User: What surface does this nanobody cover on its target, an acyl carrier protein from Gammaproteobacteria?

Target sequence: MNSYEQSYQQTLQQLKEKLIELFELEEAELVADARLYQDLDIDSIDTVDLMVELKKHIGKDLSPKLFKDARTIDDVVKIIVEI

Starting nanobody: QVQLVESGGGLVQAGGSLRLSCAASGFTLSPNIAYWYRQAPGKEREWVAAIRASDGRTRYADSVKGRFTISRDNAKNTVYLQMNSLKPEDTAVYYCNVLVLRTPLGGDEYWGQGTQVTVSA

Here is the predicted structure of the unmutated complex.
Amino acid sequence: MNSYEQSYQQTLQQLKEKLIELFELEEAELVADARLYQDLDIDSIDTVDLMVELKKHIGKDLSPKLFKDARTIDDVVKIIVEI
Amino acid sequence: QVQLVESGGGLVQAGGSLRLSCAASGFTLSPNIAYWYRQAPGKEREWVAAIRASDGRTRYADSVKGRFTISRDNAKNTVYLQMNSLKPEDTAVYYCNVLVLRTPLGGDEYWGQGTQVTVSA
Repeated sequence: MNSYEQSYQQTLQQLKEKLIELFELEEAELVADARLYQDLDIDSIDTVDLMVELKKHIGKDLSPKLFKDARTIDDVVKIIVEI
Repeated sequence: QVQLVESGGGLVQAGGSLRLSCAASGFTLSPNIAYWYRQAPGKEREWVAAIRASDGRTRYADSVKGRFTISRDNAKNTVYLQMNSLKPEDTAVYYCNVLVLRTPLGGDEYWGQGTQVTVSA
């Protein structure tokens, strides 16, 4: 597994853990192509808590402008890895 | 031209109250999310509260729950922060921020210039 793939998998797991913790989602729902709103019913106000927790855990600048086009779990993970 | 203008800051004794306002122009608050952030001297800017203007749903940082209330008046295109039971630790520059969403997680941000709140012991 190359360095990018390792970073992707680590970030994916971190995101999934927070989604389960904050929104009581099941791991089986958290597939890479799952859409945050349409498939997981996560709306914009719910993500306020998510972004606060991710920033604390990951330590990167998770500016909302980076996520303008992020619709799926995969989108979010790729953006975070590339910061 | 998009503009956010904060007002209502000042000096207040511990235990007192202040109400901050953030007047928006150049866009409509609904359906966007408005935030209050604060930055104390020597500290990183921290999130305080958020409101979705369309339905009034709110979120708060743990440090302010039960003491601060975020609200909005869509007719006036304005967001408020009612701050009660103020502590010296609440001393900071308070910033209004509006996120014009393109996705549930992100979009274009607009910031005000901030208003100073000072809480004396």

Expert: It covers an acidic and hydrophobic stretch of the target from D43 to V52, nearby L36, and a second patch around P64 to R71. The nanobody's CDR2 arginines face the acidic residues, framework W47 lies against target V48 and V52, and CDR3 spans both patches. Numbering is sequential along each chain, with no antibody scheme. All structures and binding outcomes here are predicted by a model rather than measured.

User: What does the binder swap R59→K do? This CDR2 arginine rests on target I45 and forms salt bridges with D46 and D49.

Expert: Predicted affinity holds steady, so the starting design remains the incumbent, the best so far. Lysine keeps those contacts and adds V48, while binder A50 leaves V48 and R52 loses its hydrogen bond to S44. Either positive side chain seems to suit these aspartates.

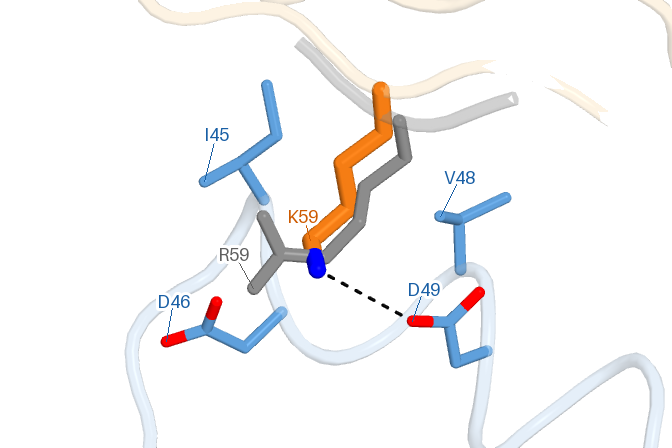
R59→K beside target I45, D46, V48 and D49, with the old side chain gray, the new one orange and target residues blue. Here and below, any dashes link polar atoms that lie close in one sampled model; the discussion ignores those that don't recur across predictions.

User: In CDR3, R102 pairs with target D69 but also lies against the like-charged K68. What about R102→H?

Expert: The calculation has no real preference, and arginine stays. Histidine still touches K68, but both the salt bridge and the charge repulsion disappear, perhaps cancelling out.

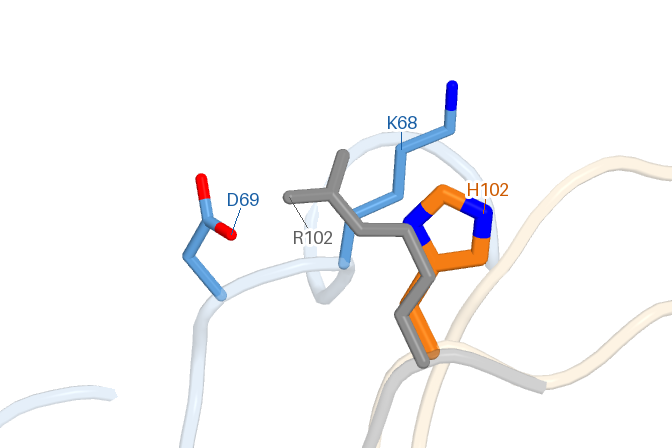
R102→H near target K68 and D69.

User: The backbone of G107 in CDR3 hydrogen-bonds to that of target P64. How does G107→A fare?

Expert: It is disfavored by the calculation, and the variant cannot be placed reliably on the target. The loop may need glycine's backbone freedom or lack room for a methyl group.

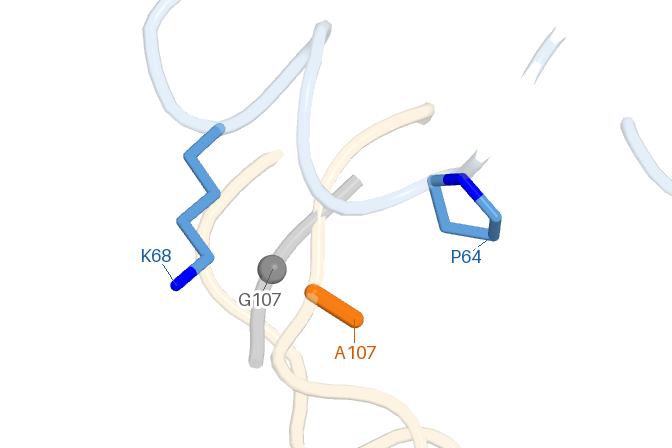
G107→A near target P64 and K68.

User: And P104→V? This CDR3 proline makes a backbone hydrogen bond to target T47.

Expert: Predicted affinity rises, making this variant the incumbent. Valine keeps the bond and settles against Y37, D43 and T47, although binder L105 loses V76. Its branched side chain probably fills space that the proline ring leaves open.

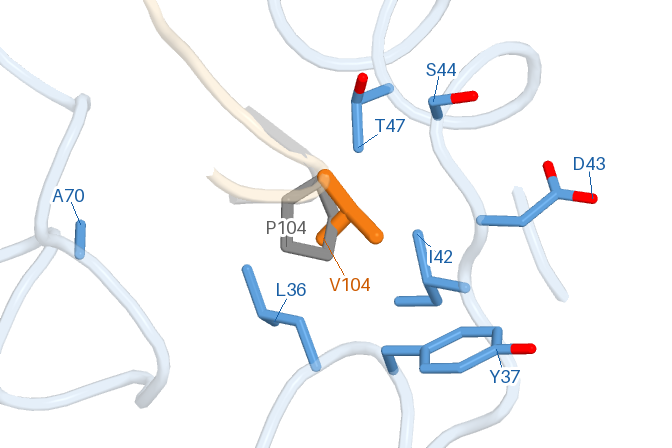
P104→V among target L36, Y37, D43, S44 and T47.

User: Over in CDR1, I33 now touches target S44. What happens with I33→V?

Expert: The predicted effect is neutral, and the swap is not kept. Valine only grazes S44 and V48, suggesting that isoleucine's extra carbon contributes little.

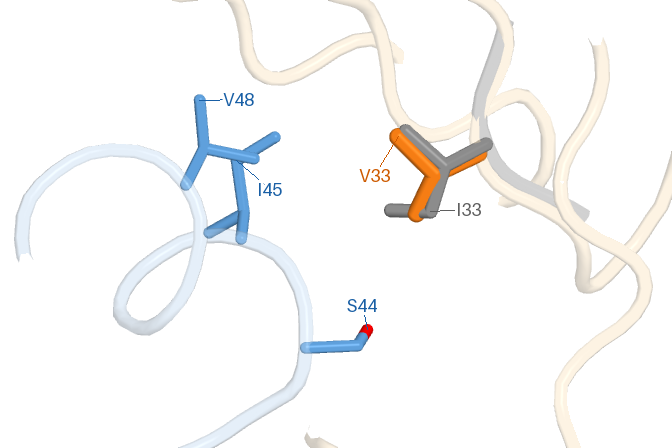
I33→V beside target S44, I45 and V48.

User: L105 in CDR3 sits among target L36, T47, M51 and F67. What does L105→I give?

Expert: Predicted affinity rises sharply, and the incumbent now carries V104 and I105. Isoleucine keeps L36, T47 and M51 but not F67, while neighboring V104 trades side-chain contact with T47 for L36. The contacts alone don't explain so large a gain, though branching nearer the backbone may seat the loop better in this hydrophobic pocket.

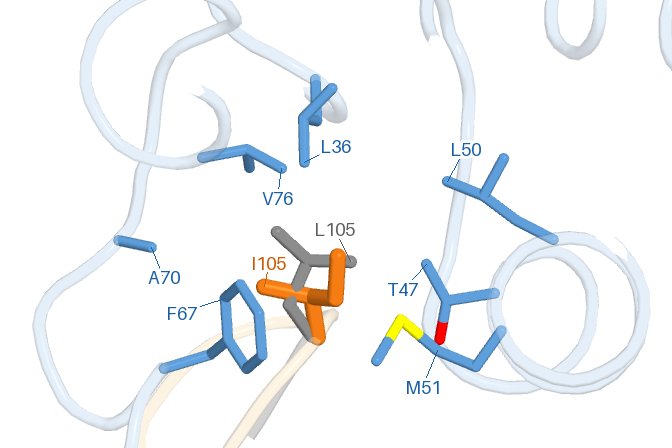
L105→I among target L36, T47, M51 and F67.

User: With that incumbent, I33 still touches target S44. How does I33→V compare now?

Expert: Again the predicted affinity hardly moves, so isoleucine stays. Valine maintains contact with S44, and binder R102 picks up a salt bridge to D69. Either side chain appears adequate here.

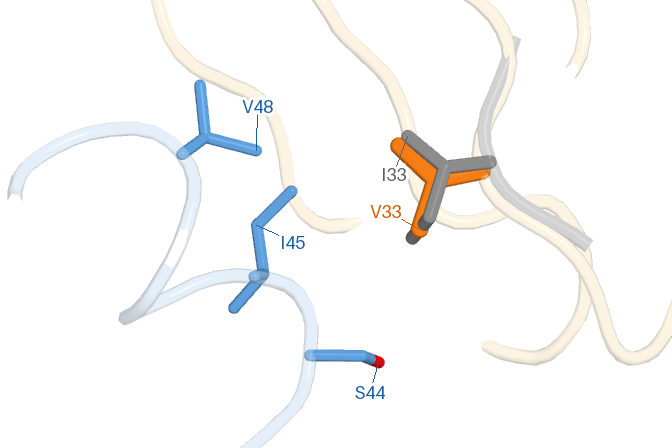
I33→V in the I105 background, beside target S44, I45 and V48.

User: V104 contacts target L36, Y37 and D43, and its backbone bonds to T47. What about V104→A?

Expert: The predicted effect is strongly negative. Alanine retains only the backbone bond. Elsewhere, binder G107 loses a backbone hydrogen bond to K65, and R57 gains a salt bridge to D46. A lone methyl is probably too short to reach the surface valine covers.

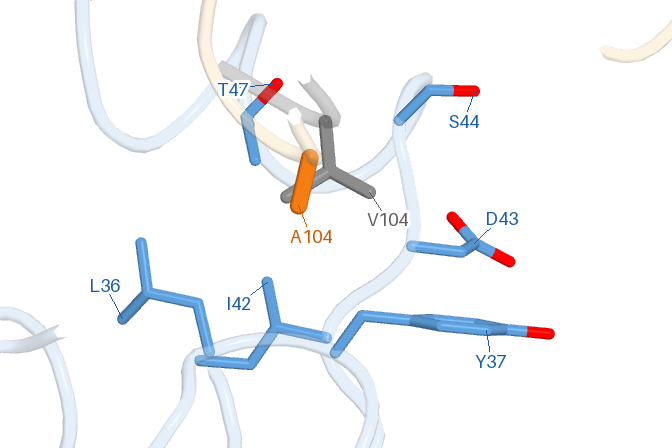
V104→A among target L36, Y37, D43 and T47.

User: How about I33→V + L99→V? I33 touches target S44, and L99 in CDR3 rests on P64.

Expert: The pair is favored by the calculation and joins the incumbent. Both valines keep those partners, while binder R102 pairs with D69 and I105 reaches A70. Because I33→V alone is neutral, the gain likely involves L99→V, by itself or in combination. A shorter side chain there may let CDR3 settle differently.

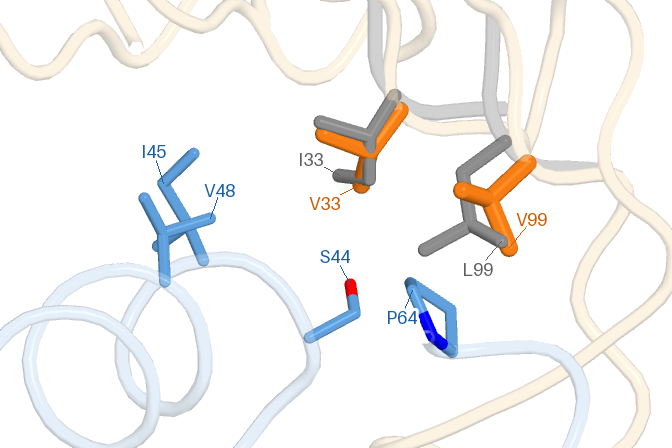
I33→V + L99→V with target S44, I45, V48 and P64.

User: D108 in CDR3 forms a salt bridge with target K68. What comes of D108→E?

Expert: The calculation rates the two about equally, and aspartate stays. Glutamate makes no lasting contact with the target, which suggests this salt bridge matters little.

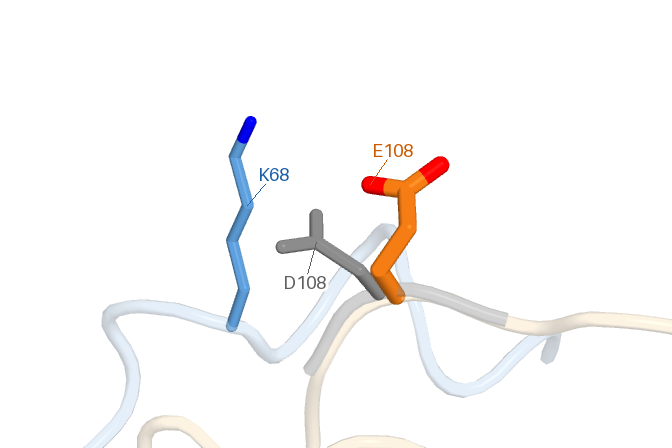
D108→E near target K68.

User: In the incumbent, I105 contacts target L36, T47, M51, F67 and A70. What about I105→F?

Expert: Predicted affinity falls steeply. Phenylalanine loses A70 but reaches L50 and V76, and binder E109 gains contact with K65, including a hydrogen bond to its backbone. The added contacts don't account for the drop. The ring may strain the pocket or displace the loop, and since leucine also trails isoleucine, shape seems to matter more than bulk.

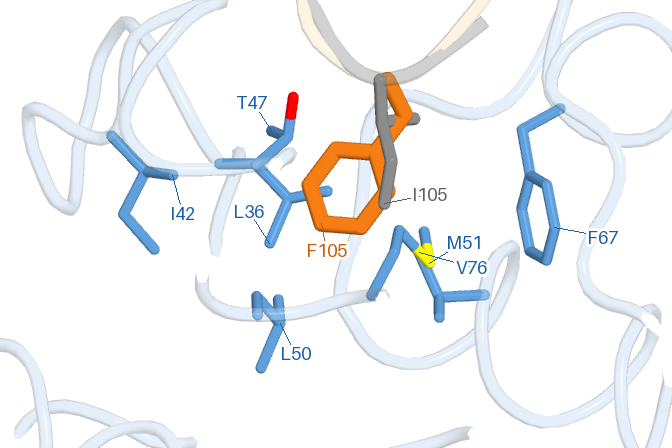
I105→F among target L36, T47, L50, M51, F67 and V76.

User: T103 in CDR3 hydrogen-bonds to the backbone of target F67 and A70 and lies against D69, A70 and R71. D108 pairs with K68. How does T103→S + D108→S do?

Expert: This variant is heavily disfavored by the calculation, which finds no dependable binding arrangement. Serine keeps a hydroxyl but lacks the threonine methyl that may hold it in position, and the other swap removes a negative charge. With both made together, neither can be singled out.

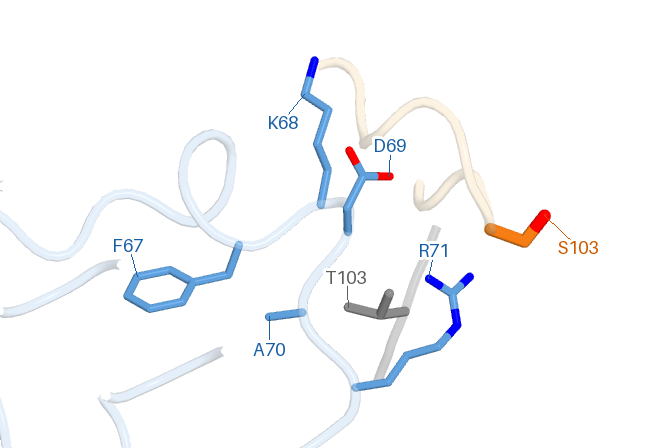
T103→S near target F67, K68, D69, A70 and R71, with the variant laid onto the earlier design's pose.

User: Back in CDR2, R57 currently just leans on target I45. What does R57→I do?

Expert: Predicted affinity is essentially unchanged, so arginine remains. Isoleucine also rests on I45. Arginine's salt bridges come and go between designs, so a nonpolar contact may be all this position needs.

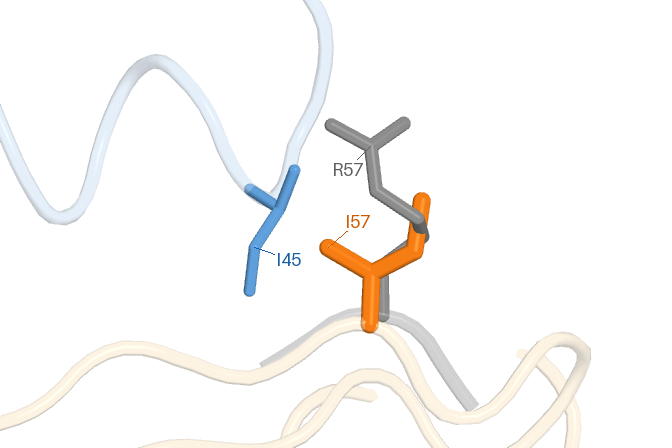
R57→I beside target I45.

User: What about R102→V + T103→G? R102 touches target K68 and pairs with D69, while T103 bonds to the backbone of F67 and A70.

Expert: Together they have a large negative predicted effect. Valine keeps only K68, and glycine merely brushes K68 and R71. Binder V104 also loses its bond to T47, and I105 loses L36 and A70. The loop's grip seems to loosen, though this pair cannot show which swap is responsible.

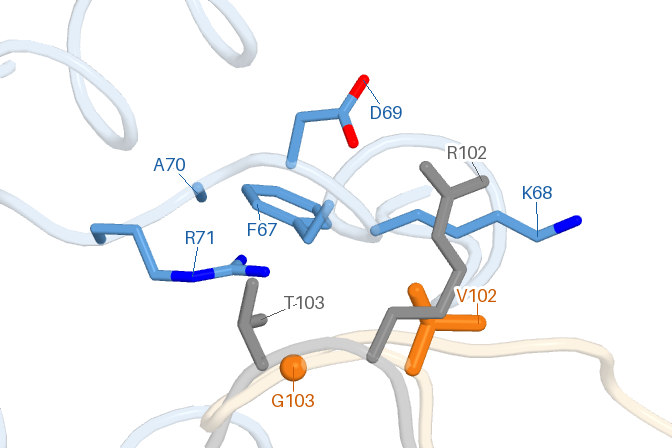
R102→V + T103→G near target F67, K68, D69, A70 and R71.

User: G106 in CDR3 makes only light contact with target P64, F67 and K68. How does G106→V fare?

Expert: The calculation strongly disfavors it and yields no trustworthy placement. Valine may crowd the target or resist a backbone turn that glycine makes easily. Light contact need not mean spare room.

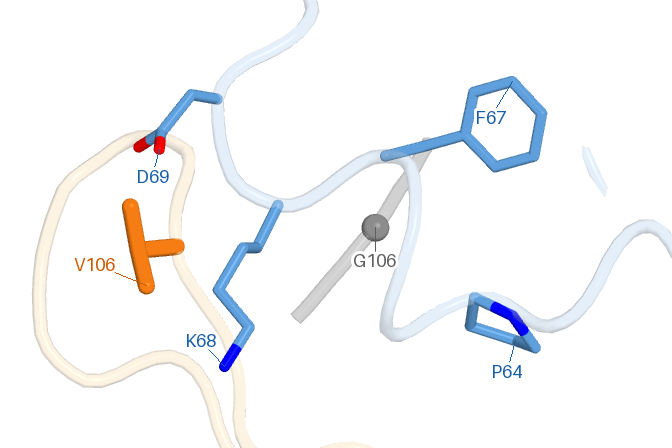
G106→V near target P64, F67, K68 and D69, with the variant laid onto the earlier design's pose.

User: And V104→L, where valine meets target L36, Y37 and D43 and bonds through its backbone to T47?

Expert: Predicted affinity falls a long way. Leucine preserves all of that and adds S44, while binder T103 gains K68, so the contacts offer no explanation. With alanine also disfavored, the site may need valine's particular size and branching.

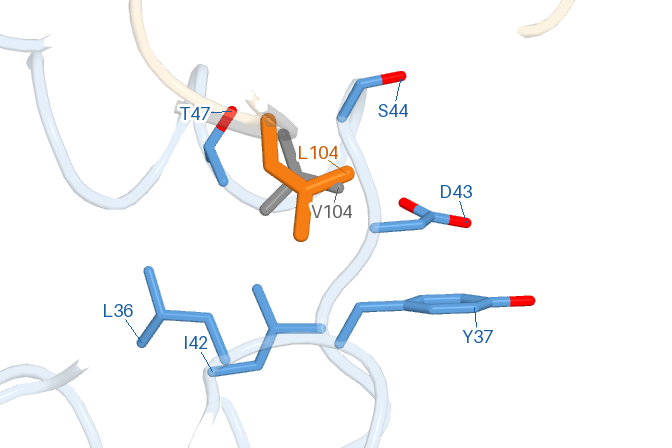
V104→L among target L36, Y37, D43, S44 and T47.

User: What does T103→G do alone, given threonine's bonds to target F67 and A70 and its contacts with D69 and R71?

Expert: The predicted effect is sharply negative even without R102→V. Glycine only skims K68. Binder R102 loses its salt bridge to D69, V104 its bond to T47, and I105 its contact with A70. Threonine apparently anchors the loop and positions its neighbors.

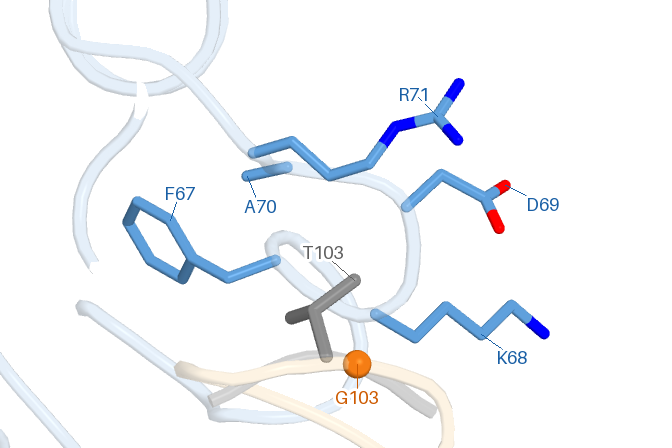
T103→G near target F67, K68, D69, A70 and R71.

User: What about V104→P, restoring proline where valine contacts target L36, Y37, D43 and T47?

Expert: It is strongly disfavored by the calculation. Proline keeps only Y37 and makes a backbone hydrogen bond to S44 instead of T47. Binder R52 loses its bond to S44, I105 leaves M51 and E109 leaves P64, although R57 gains D46 and T103 gains K68. The rigid ring probably fits poorly and shifts the loop.

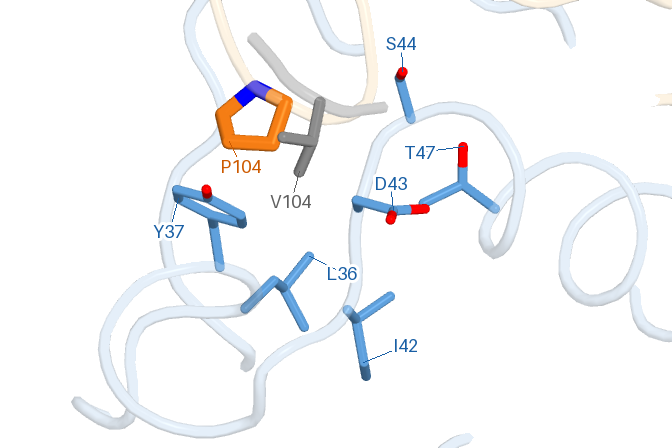
V104→P among target L36, Y37, D43, S44 and T47.

User: Which design comes out best, and what does this target want from a binder?

Expert: The best carries I33→V + L99→V + P104→V + L105→I. Its interface is confidently modelled, and its predicted affinity is far above the starting design's.

Final nanobody: QVQLVESGGGLVQAGGSLRLSCAASGFTLSPNVAYWYRQAPGKEREWVAAIRASDGRTRYADSVKGRFTISRDNAKNTVYLQMNSLKPEDTAVYYCNVVVLRTVIGGDEYWGQGTQVTVSA

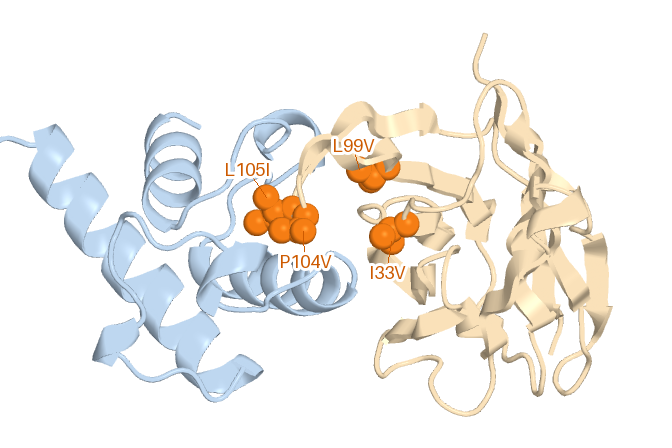
The whole final complex, with the target pale blue, the binder pale orange and side chains that differ from the start as orange spheres.

The predictions favor a closely fitted CDR3. They prefer threonine at binder position 103, bonding to the backbone of target F67 and A70, valine at 104 against L36, Y37 and D43, and isoleucine at 105 in the pocket lined by L36, T47, M51 and F67. Glycines are favored at 106 and 107, and valine at 99 beside target P64 is favored when paired with V33.

Around that loop, binder R52 and a positive residue at 59 meet the target's aspartates, and Y35 and W47 cover V48, though of these only 59 is varied. Positions 33, 57, 102 and 108 tolerate the single swaps examined, even where a salt bridge is lost. The predictions argue against removing the side chain at 103, using alanine, leucine or proline at 104, putting phenylalanine or leucine at 105, or adding bulk at either glycine.